The target is a TauD/TfdA-like domain-containing protein.

Target sequence: MEEFEKIAGVQFSHIAKDFIRPQKENHNNPGAWSNIYSDGKFPPHTDFAYQSSPPKYIMLYCTDNKNSNRSTFVLDIHSIPLSARNKLSQILWKMSHPERSKALRLLKMSHEYGQSILRYDPTCMKPYFKKDVWAIDFINSIYNEFSKEITWKEGGVLVIDNWRCLHGRGDNKLTQHCEEKRIFERYCAYL

Starting nanobody, numbered sequentially along its chain: QVQLQESGGGLVQAGGSLRLSCAASGYTVNTWNNAWYRQAPGKEREFVAAIFKSGIEVYADSVKGRFTISRDNAKNTVYLQMNSLKPEDTAVYYCAAGTMMGGVRYKYWGQGTQVTVSS

Predicted starting complex, target first:
């Protein structure tokens, strides 16, 4: 943890830890998105989008790969063409989560931290207006076009800027059987 | 069997225009995402433009305002209109199509067509 703060150049207010285990997608806590869904895919998202101040960094540590070949895909929203980012930022979304219900935009400047915070969670966010439903396909297409694939090994570490990146799990490239056995430790670092 | 065939490349003077065509067979162009990529000698293949199945267009910043991607569903063809060409646009241009299955962004690629822009 101290080396993480040194590399990030910032001290965190706190760090939460949990485990991402294969057999259950749904914990009572919404942090385990990358390993949960059928067919091996999980849609692009940020973790804890419902929180007033989501964690800035998500660190994933692959403690046991169990010969999984599922990749994690990560999209830095600032690496896409500017016109695409502007188009996404103009859409109004409705968040409907037990802990937070409001209208919002995906990318919003935080005056407290002096940077924009990206929020997107398709399980609790949808376009506010029916005319904007195309935005769901647009996000998925942008993510598919511009994301980077991260392949895992046992002992591998991935640090994600959760205020800037969408991430998700790819499908299994080689197997028809959906049983995922890979285990991750997840650390959520808050500013 | 999905196939993509590019045409319309060639030699053109700087400031000129070309229209690339990508004739598709084995799928309908408005049911998948379609893209153009290019690769200059000694460089990695780079994104140029995409038209998503929704009809939404995205352009690399380096070509925005000069290039236009489009499709003609009746001819099952995707186009790239390239205007105000620069020597830096010299590359092999590839047409691509897909739906992001199995971790593969574009499963189908054309053979490429050479575009050379001279002063």
């Amino acid at each position: 943890m101290e080396e993480f703060e040194k590399i990030a150049g910032v001290q965190f207010s706190h760090i939460a830890k949990d485990f991402i285990r294969p057999q259950k997608e749904n914990h009572n806590n919404p942090g385990a998105w990358s390993n949960i869904y059928s067919d091996g895919k999980f849609p692009p998202h940020t973790d804890f989008a419902y929180q007033s101040s989501p964690p800035k960094y998500i660190m994933l540590y692959c403690t046991d790969n169990k010969n999984s070949n599922r990749s994690t895909f990560v999209l830095d929203i600032h690496s896409i063409p500017l016109s695409a980012r502007n188009k996404l930022s103009q859409i109004l979304w409705k968040m409907s989560h037990p802990e937070r219900s409001k209208a919002l935009r995906l990318l919003k400047m935080s005056h407290e931290y002096g940077q924009s915070i990206l929020r997107y969670d398709p399980t609790c966010m949808k376009p506010y207006f029916k005319k904007d439903v195309w935005a769901i396909d647009f996000i998925n297409s942008i993510y598919n076009e511009f994301s980077k694939e991260i392949t895992w090994k046992e002992g591998g570490v991935l640090v994600i800027d959760n205020w800037r990146c969408l991430h998700g799990r790819g499908d299994n490239k080689l197997t028809q059987h959906c049983e995922e056995k890979r285990i991750f430790e997840r650390y959520c670092a808050y500013l | 069997q999905v196939q993509l065939q590019e045409s319309g490349g060639g030699l053109v003077q700087a400031g000129g225009s070309l229209r690339l065509s990508c004739a598709a067979s084995g799928y309908t162009v408005n049911t998948w995402n379609n893209a153009w990529y290019r690769q200059a000698p000694g460089k990695e293949r780079e994104f140029v433009a995409a038209i998503f199945k929704s009809g939404i267009e995205v352009y690399a910043d380096s070509v925005k305002g000069r290039f236009t991607i489009s499709r003609d569903n009746a001819k099952n063809t995707v186009y790239l209109q390239m205007n105000s060409l620069k020597p830096e646009d010299t590359a092999v241009y590839y047409c691509a199509a897909g739906t992001m299955m199995g971790g593969v962004r574009y499963k189908y690629w054309g053979q490429g067509t050479q575009v050379t822009v001279s002063s």

Every structure and binding verdict here is a prediction drawn from a modelled interface, and none is measured.

Problem: Does binding get worse or better with the nanobody substitutions M100Q+M101T?

Solution: Better, by prediction, and this mutant becomes the current lead. In CDR3, M100 rests against target F73 and N144, while M101 grazes target D171. Neither polar replacement makes a steady contact, and binder R105 loses a hydrogen bond, so the contacts do not explain the gain.

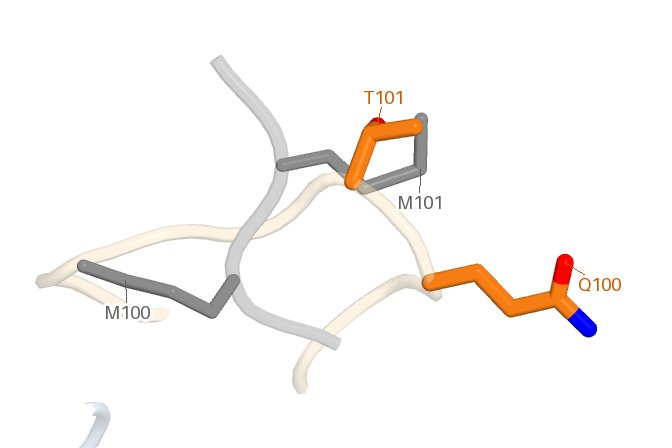
M100Q+M101T, with old side chains gray and new ones orange; target residues, blue in close-ups, are too distant to appear here. Here and below, any dashes link polar atoms that lie close in one sampled model; the discussion ignores those that don't recur across predictions.

Problem: Would V58W hurt how the binder sticks to the target?

Solution: Yes, it is predicted to hurt badly. V58 in CDR2 nestles against target P81, F138 and I142. With tryptophan, the binder cannot be placed reliably, perhaps because this hydrophobic patch suits a compact side chain.

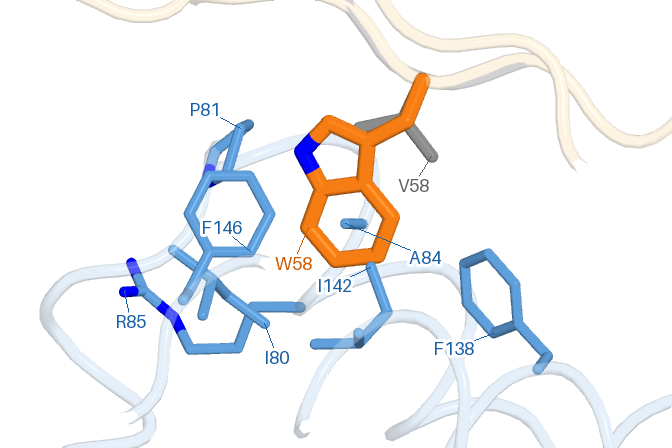
V58W laid onto the earlier pose, near target P81, F138, I142 and F146.

Problem: Is Y106W affinity-enhancing, affinity-reducing or affinity-neutral?

Solution: Strongly affinity-reducing, as modelled. Y106 in CDR3 lies against target E145 and hydrogen-bonds to it. Tryptophan is larger and lacks the hydroxyl; either difference could matter, but the mutant gives no dependable structure to inspect.

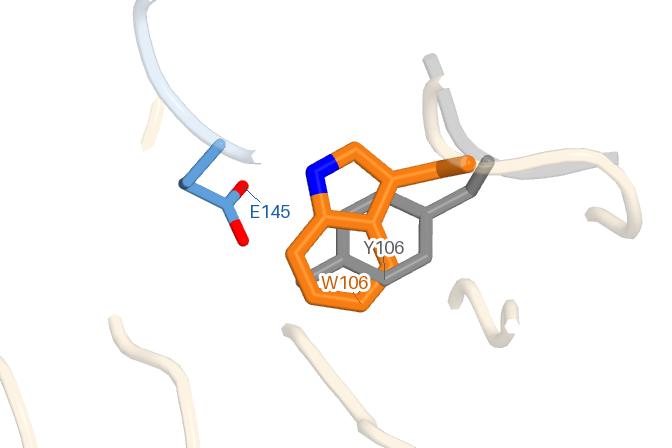
Y106W laid onto the earlier pose, beside target E145.

Problem: Is F52T predicted to improve on the current lead?

Solution: No, it is a large step backward. The ring of F52 in CDR2 covers F138, S141 and I142 on a target helix. Threonine probably cannot replace that broad contact, and the binder's placement becomes uncertain.

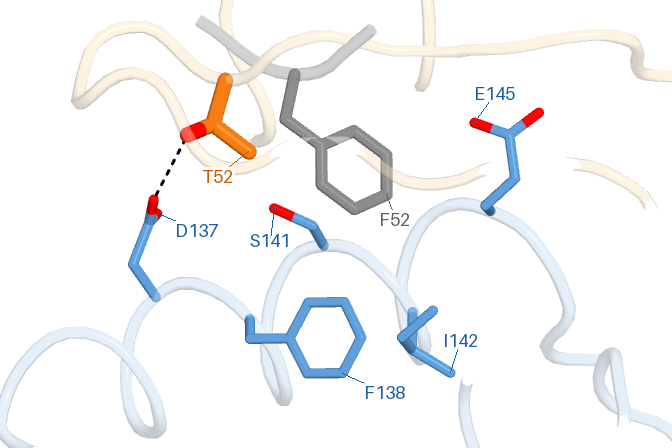
F52T beside target F138, S141 and I142.

Problem: Is Y59L an improvement over the current lead?

Solution: No, it is computed to be on par and is not kept. Y59 in CDR2 only brushes target P81 and S83, and leucine still brushes P81, suggesting that the ring contributes little.

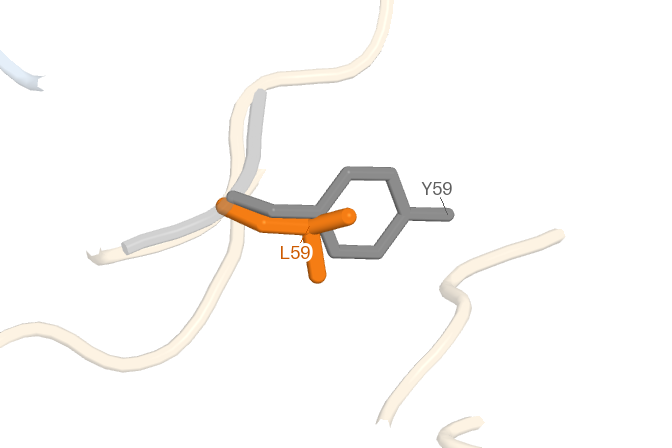
Y59L, with no target residue close enough to draw.

Problem: Is binding enhanced by F52M+V104D?

Solution: No, predicted binding is greatly diminished, with no trustworthy pose. The binder gives up its ring against target F138, S141 and I142, and gains a charge where CDR3's V104 skims target N144. This mutant alone cannot apportion the blame.

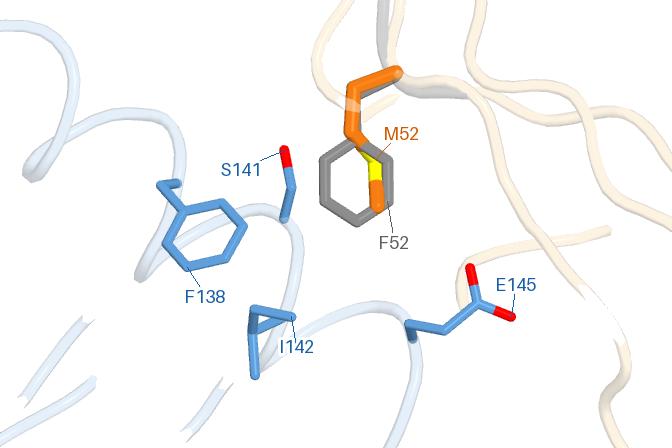
F52M from the double mutant, laid onto the earlier pose near target F138, S141 and I142.

Problem: Does the binder's grip on the target tighten or loosen with F52L+T101I?

Solution: It loosens greatly, the prediction says, and the binding geometry is unresolved. Binder T101 has no steady contact to lose, so suspicion falls on replacing the flat ring against the target helix with branched leucine, though neither substitution is isolated.

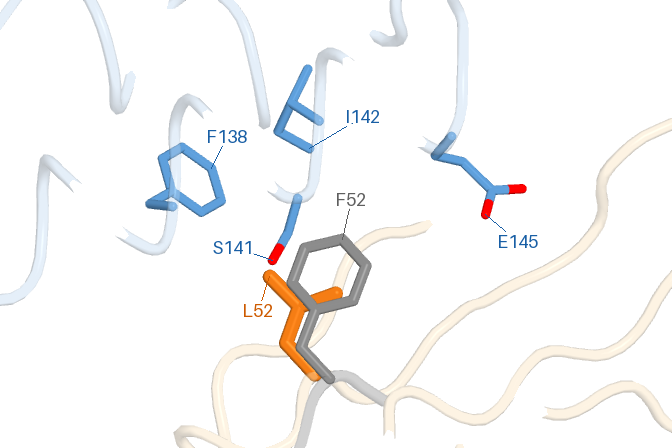
F52L beside target F138, S141 and I142.

Problem: Would Y59N weaken the binder's hold?

Solution: No, no real effect is expected, and the current lead stays. Like leucine, asparagine keeps a faint touch on target P81 and loses that on S83. This peripheral position seems indifferent to polarity.

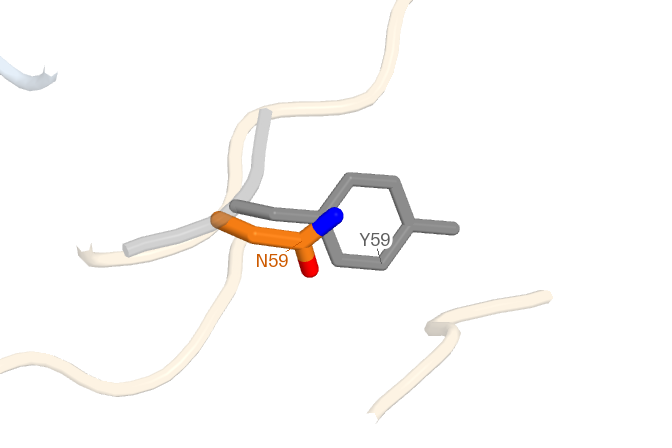
Y59N, with no target residue near enough to show.

Problem: How would you categorise F52M alone: enhancing, reducing or neutral?

Solution: It sharply reduces predicted affinity and leaves no reliable pose, so F52M is damaging even without V104D. Flexible methionine is hydrophobic, but that alone appears insufficient against target F138, S141 and I142.

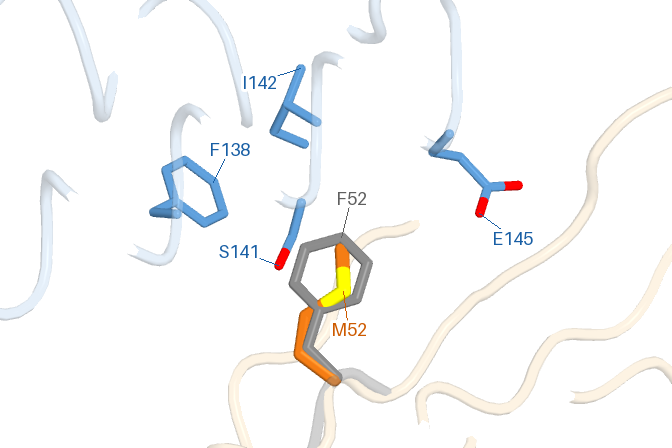
F52M beside target F138, S141 and I142.

Problem: Should we expect Y59G+Y106F to improve on the current lead?

Solution: No, it is a major predicted setback, with no convincing placement. Phenylalanine lacks the hydroxyl that Y106 offers target E145, while glycine may loosen CDR2 near target P81. Either could be responsible, since tolerance of leucine and asparagine need not extend to glycine.

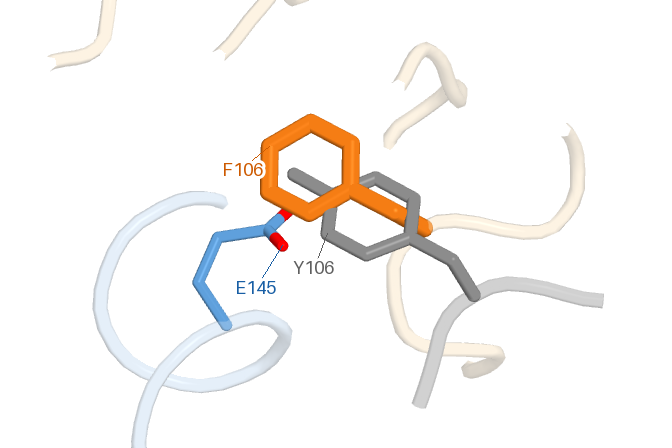
Y106F beside target E145.

Problem: Is F52N an improvement for binding the target?

Solution: No, it is modelled as on par and is not carried forward. The binder shifts, trading the ring's packing for hydrogen bonds from N52 to target D137 and S141, while binder S54 also bonds to D137. These polar contacts plausibly compensate for the ring in a way that threonine and methionine do not.

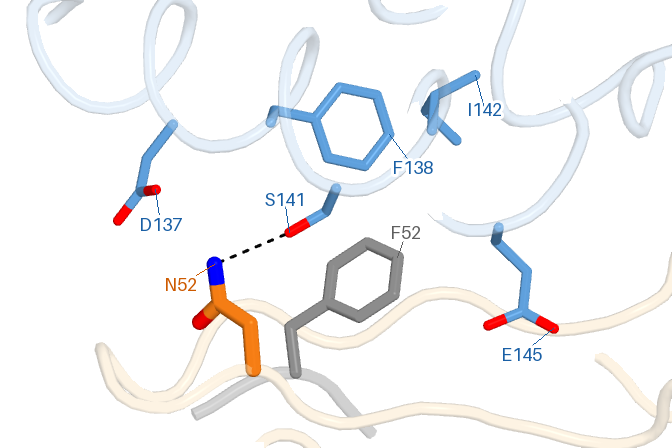
F52N among target D137, F138, S141 and I142.

Problem: Does A35R enhance binding?

Solution: No, predicted binding is essentially unaltered, so A35 stays. This CDR1 alanine hardly reaches target E145, whereas arginine forms a salt bridge with it. However, the pose shifts and binder Y106 loses its hold on the same glutamate, so gain and loss may cancel.

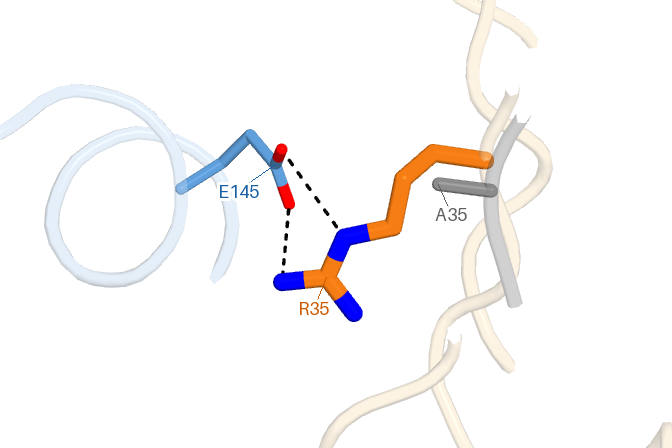
A35R beside target E145.

Problem: Is binding worse or better with N33Y+V104F?

Solution: Much worse, as computed. Binder N33 in CDR1 and V104 only graze target S141 and N144, respectively. In the shifted pose, Y33 hydrogen-bonds to target E145 and F104 leans on target D171, but binder F47 and Y106 lose contact with E145. The larger rings may force a poorer fit, though their effects cannot be separated.

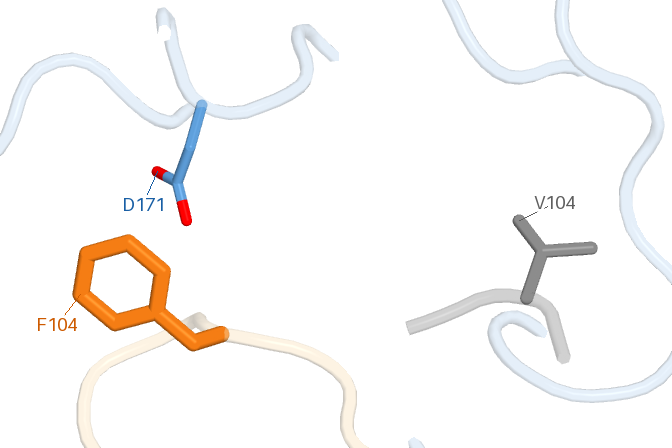
V104F near target D171, with the old binder laid onto the new pose.

Problem: Would G103K hurt binding?

Solution: Yes, it is predicted to hurt. G103 in CDR3 lightly touches target N144, while lysine just reaches target E149 without forming a salt bridge. The contacts explain little; the loop may need glycine's flexibility.

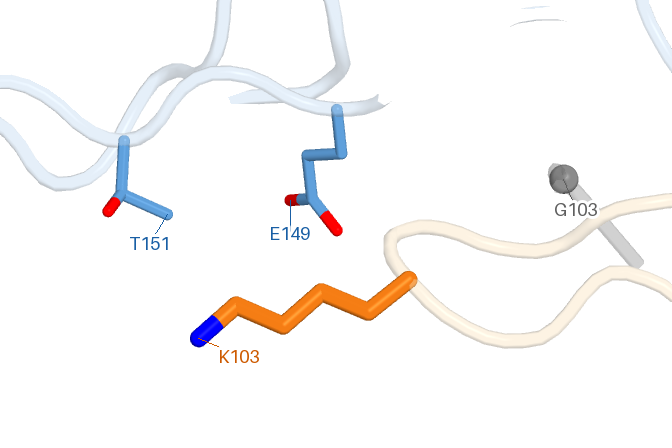
G103K near target E149 and T151, with the old binder laid onto the new pose.

Problem: Does V58W+Y106N count as affinity-enhancing, affinity-reducing or affinity-neutral?

Solution: Heavily affinity-reducing, by prediction. W58 keeps target P81 and I142 and exchanges F138 for I80 and F146. N106 loses the tyrosine's contacts with target E145, although binder K107 gains a salt bridge there. V58W is already damaging alone, so the share due to Y106N is unclear.

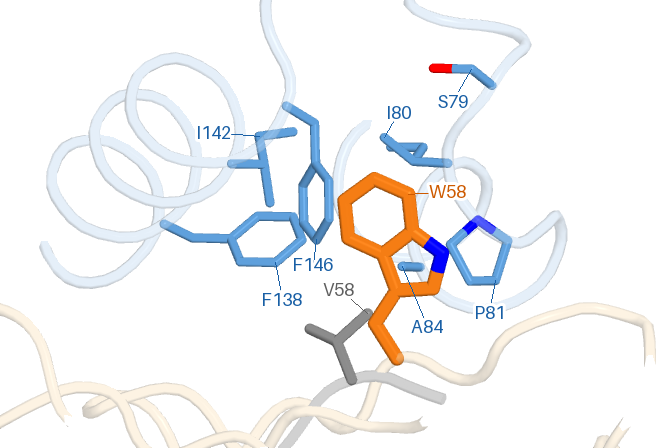
V58W among target I80, P81, F138, I142 and F146.

Problem: Is G98T predicted to be an improvement on the current lead?

Solution: Yes, and it becomes the current lead. G98 in CDR3 has no stable contact, whereas threonine sits against target N144 and hydrogen-bonds to target E145. The pose shifts, binder N33 gains hydrogen bonds to target S141 and E145, and binder F47 and Y106 leave E145. The new polar network apparently outweighs those losses.

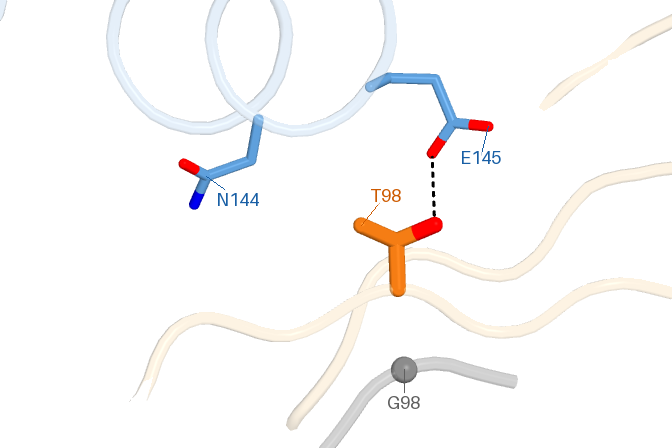
G98T beside target N144 and E145.

The best design overall carries G98T+M100Q+M101T and is predicted to bind far better than the start.

Final sequence: QVQLQESGGGLVQAGGSLRLSCAASGYTVNTWNNAWYRQAPGKEREFVAAIFKSGIEVYADSVKGRFTISRDNAKNTVYLQMNSLKPEDTAVYYCAATTQTGGVRYKYWGQGTQVTVSS

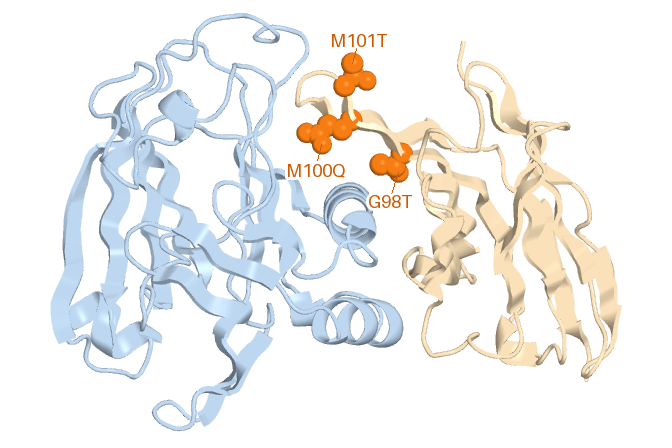
The final complex, with the target pale blue, the binder pale orange and the side chains that differ from the start as orange spheres.

What does this target want from a binder? The predictions favor hydrophobic cover over target P81, W134, F138, I142 and F146, supplied by binder F47, F52, I56 and a compact V58. At position 52, only asparagine matches phenylalanine among the replacements tried, apparently through hydrogen bonding.

They also favor polar partners around target E145: hydrogen bonds from binder N33, Y37 and T98, and a salt bridge from K107. Binder R105 bonds to the target backbone at N144 and S147, while T101, G103, V104 and Y106 meet the target loop spanning D171 to Q176. Binder Q100 and T101 are supported only as a pair.

The predictions argue against tryptophan at binder position 58, threonine or methionine at 52 (probably leucine too), lysine at 103, and N33Y+V104F. Every mutant replacing Y106 fares poorly, although its bond to target E145 appears dispensable when other partners take over. Leucine or asparagine at 59 and arginine at 35 bring no predicted gain.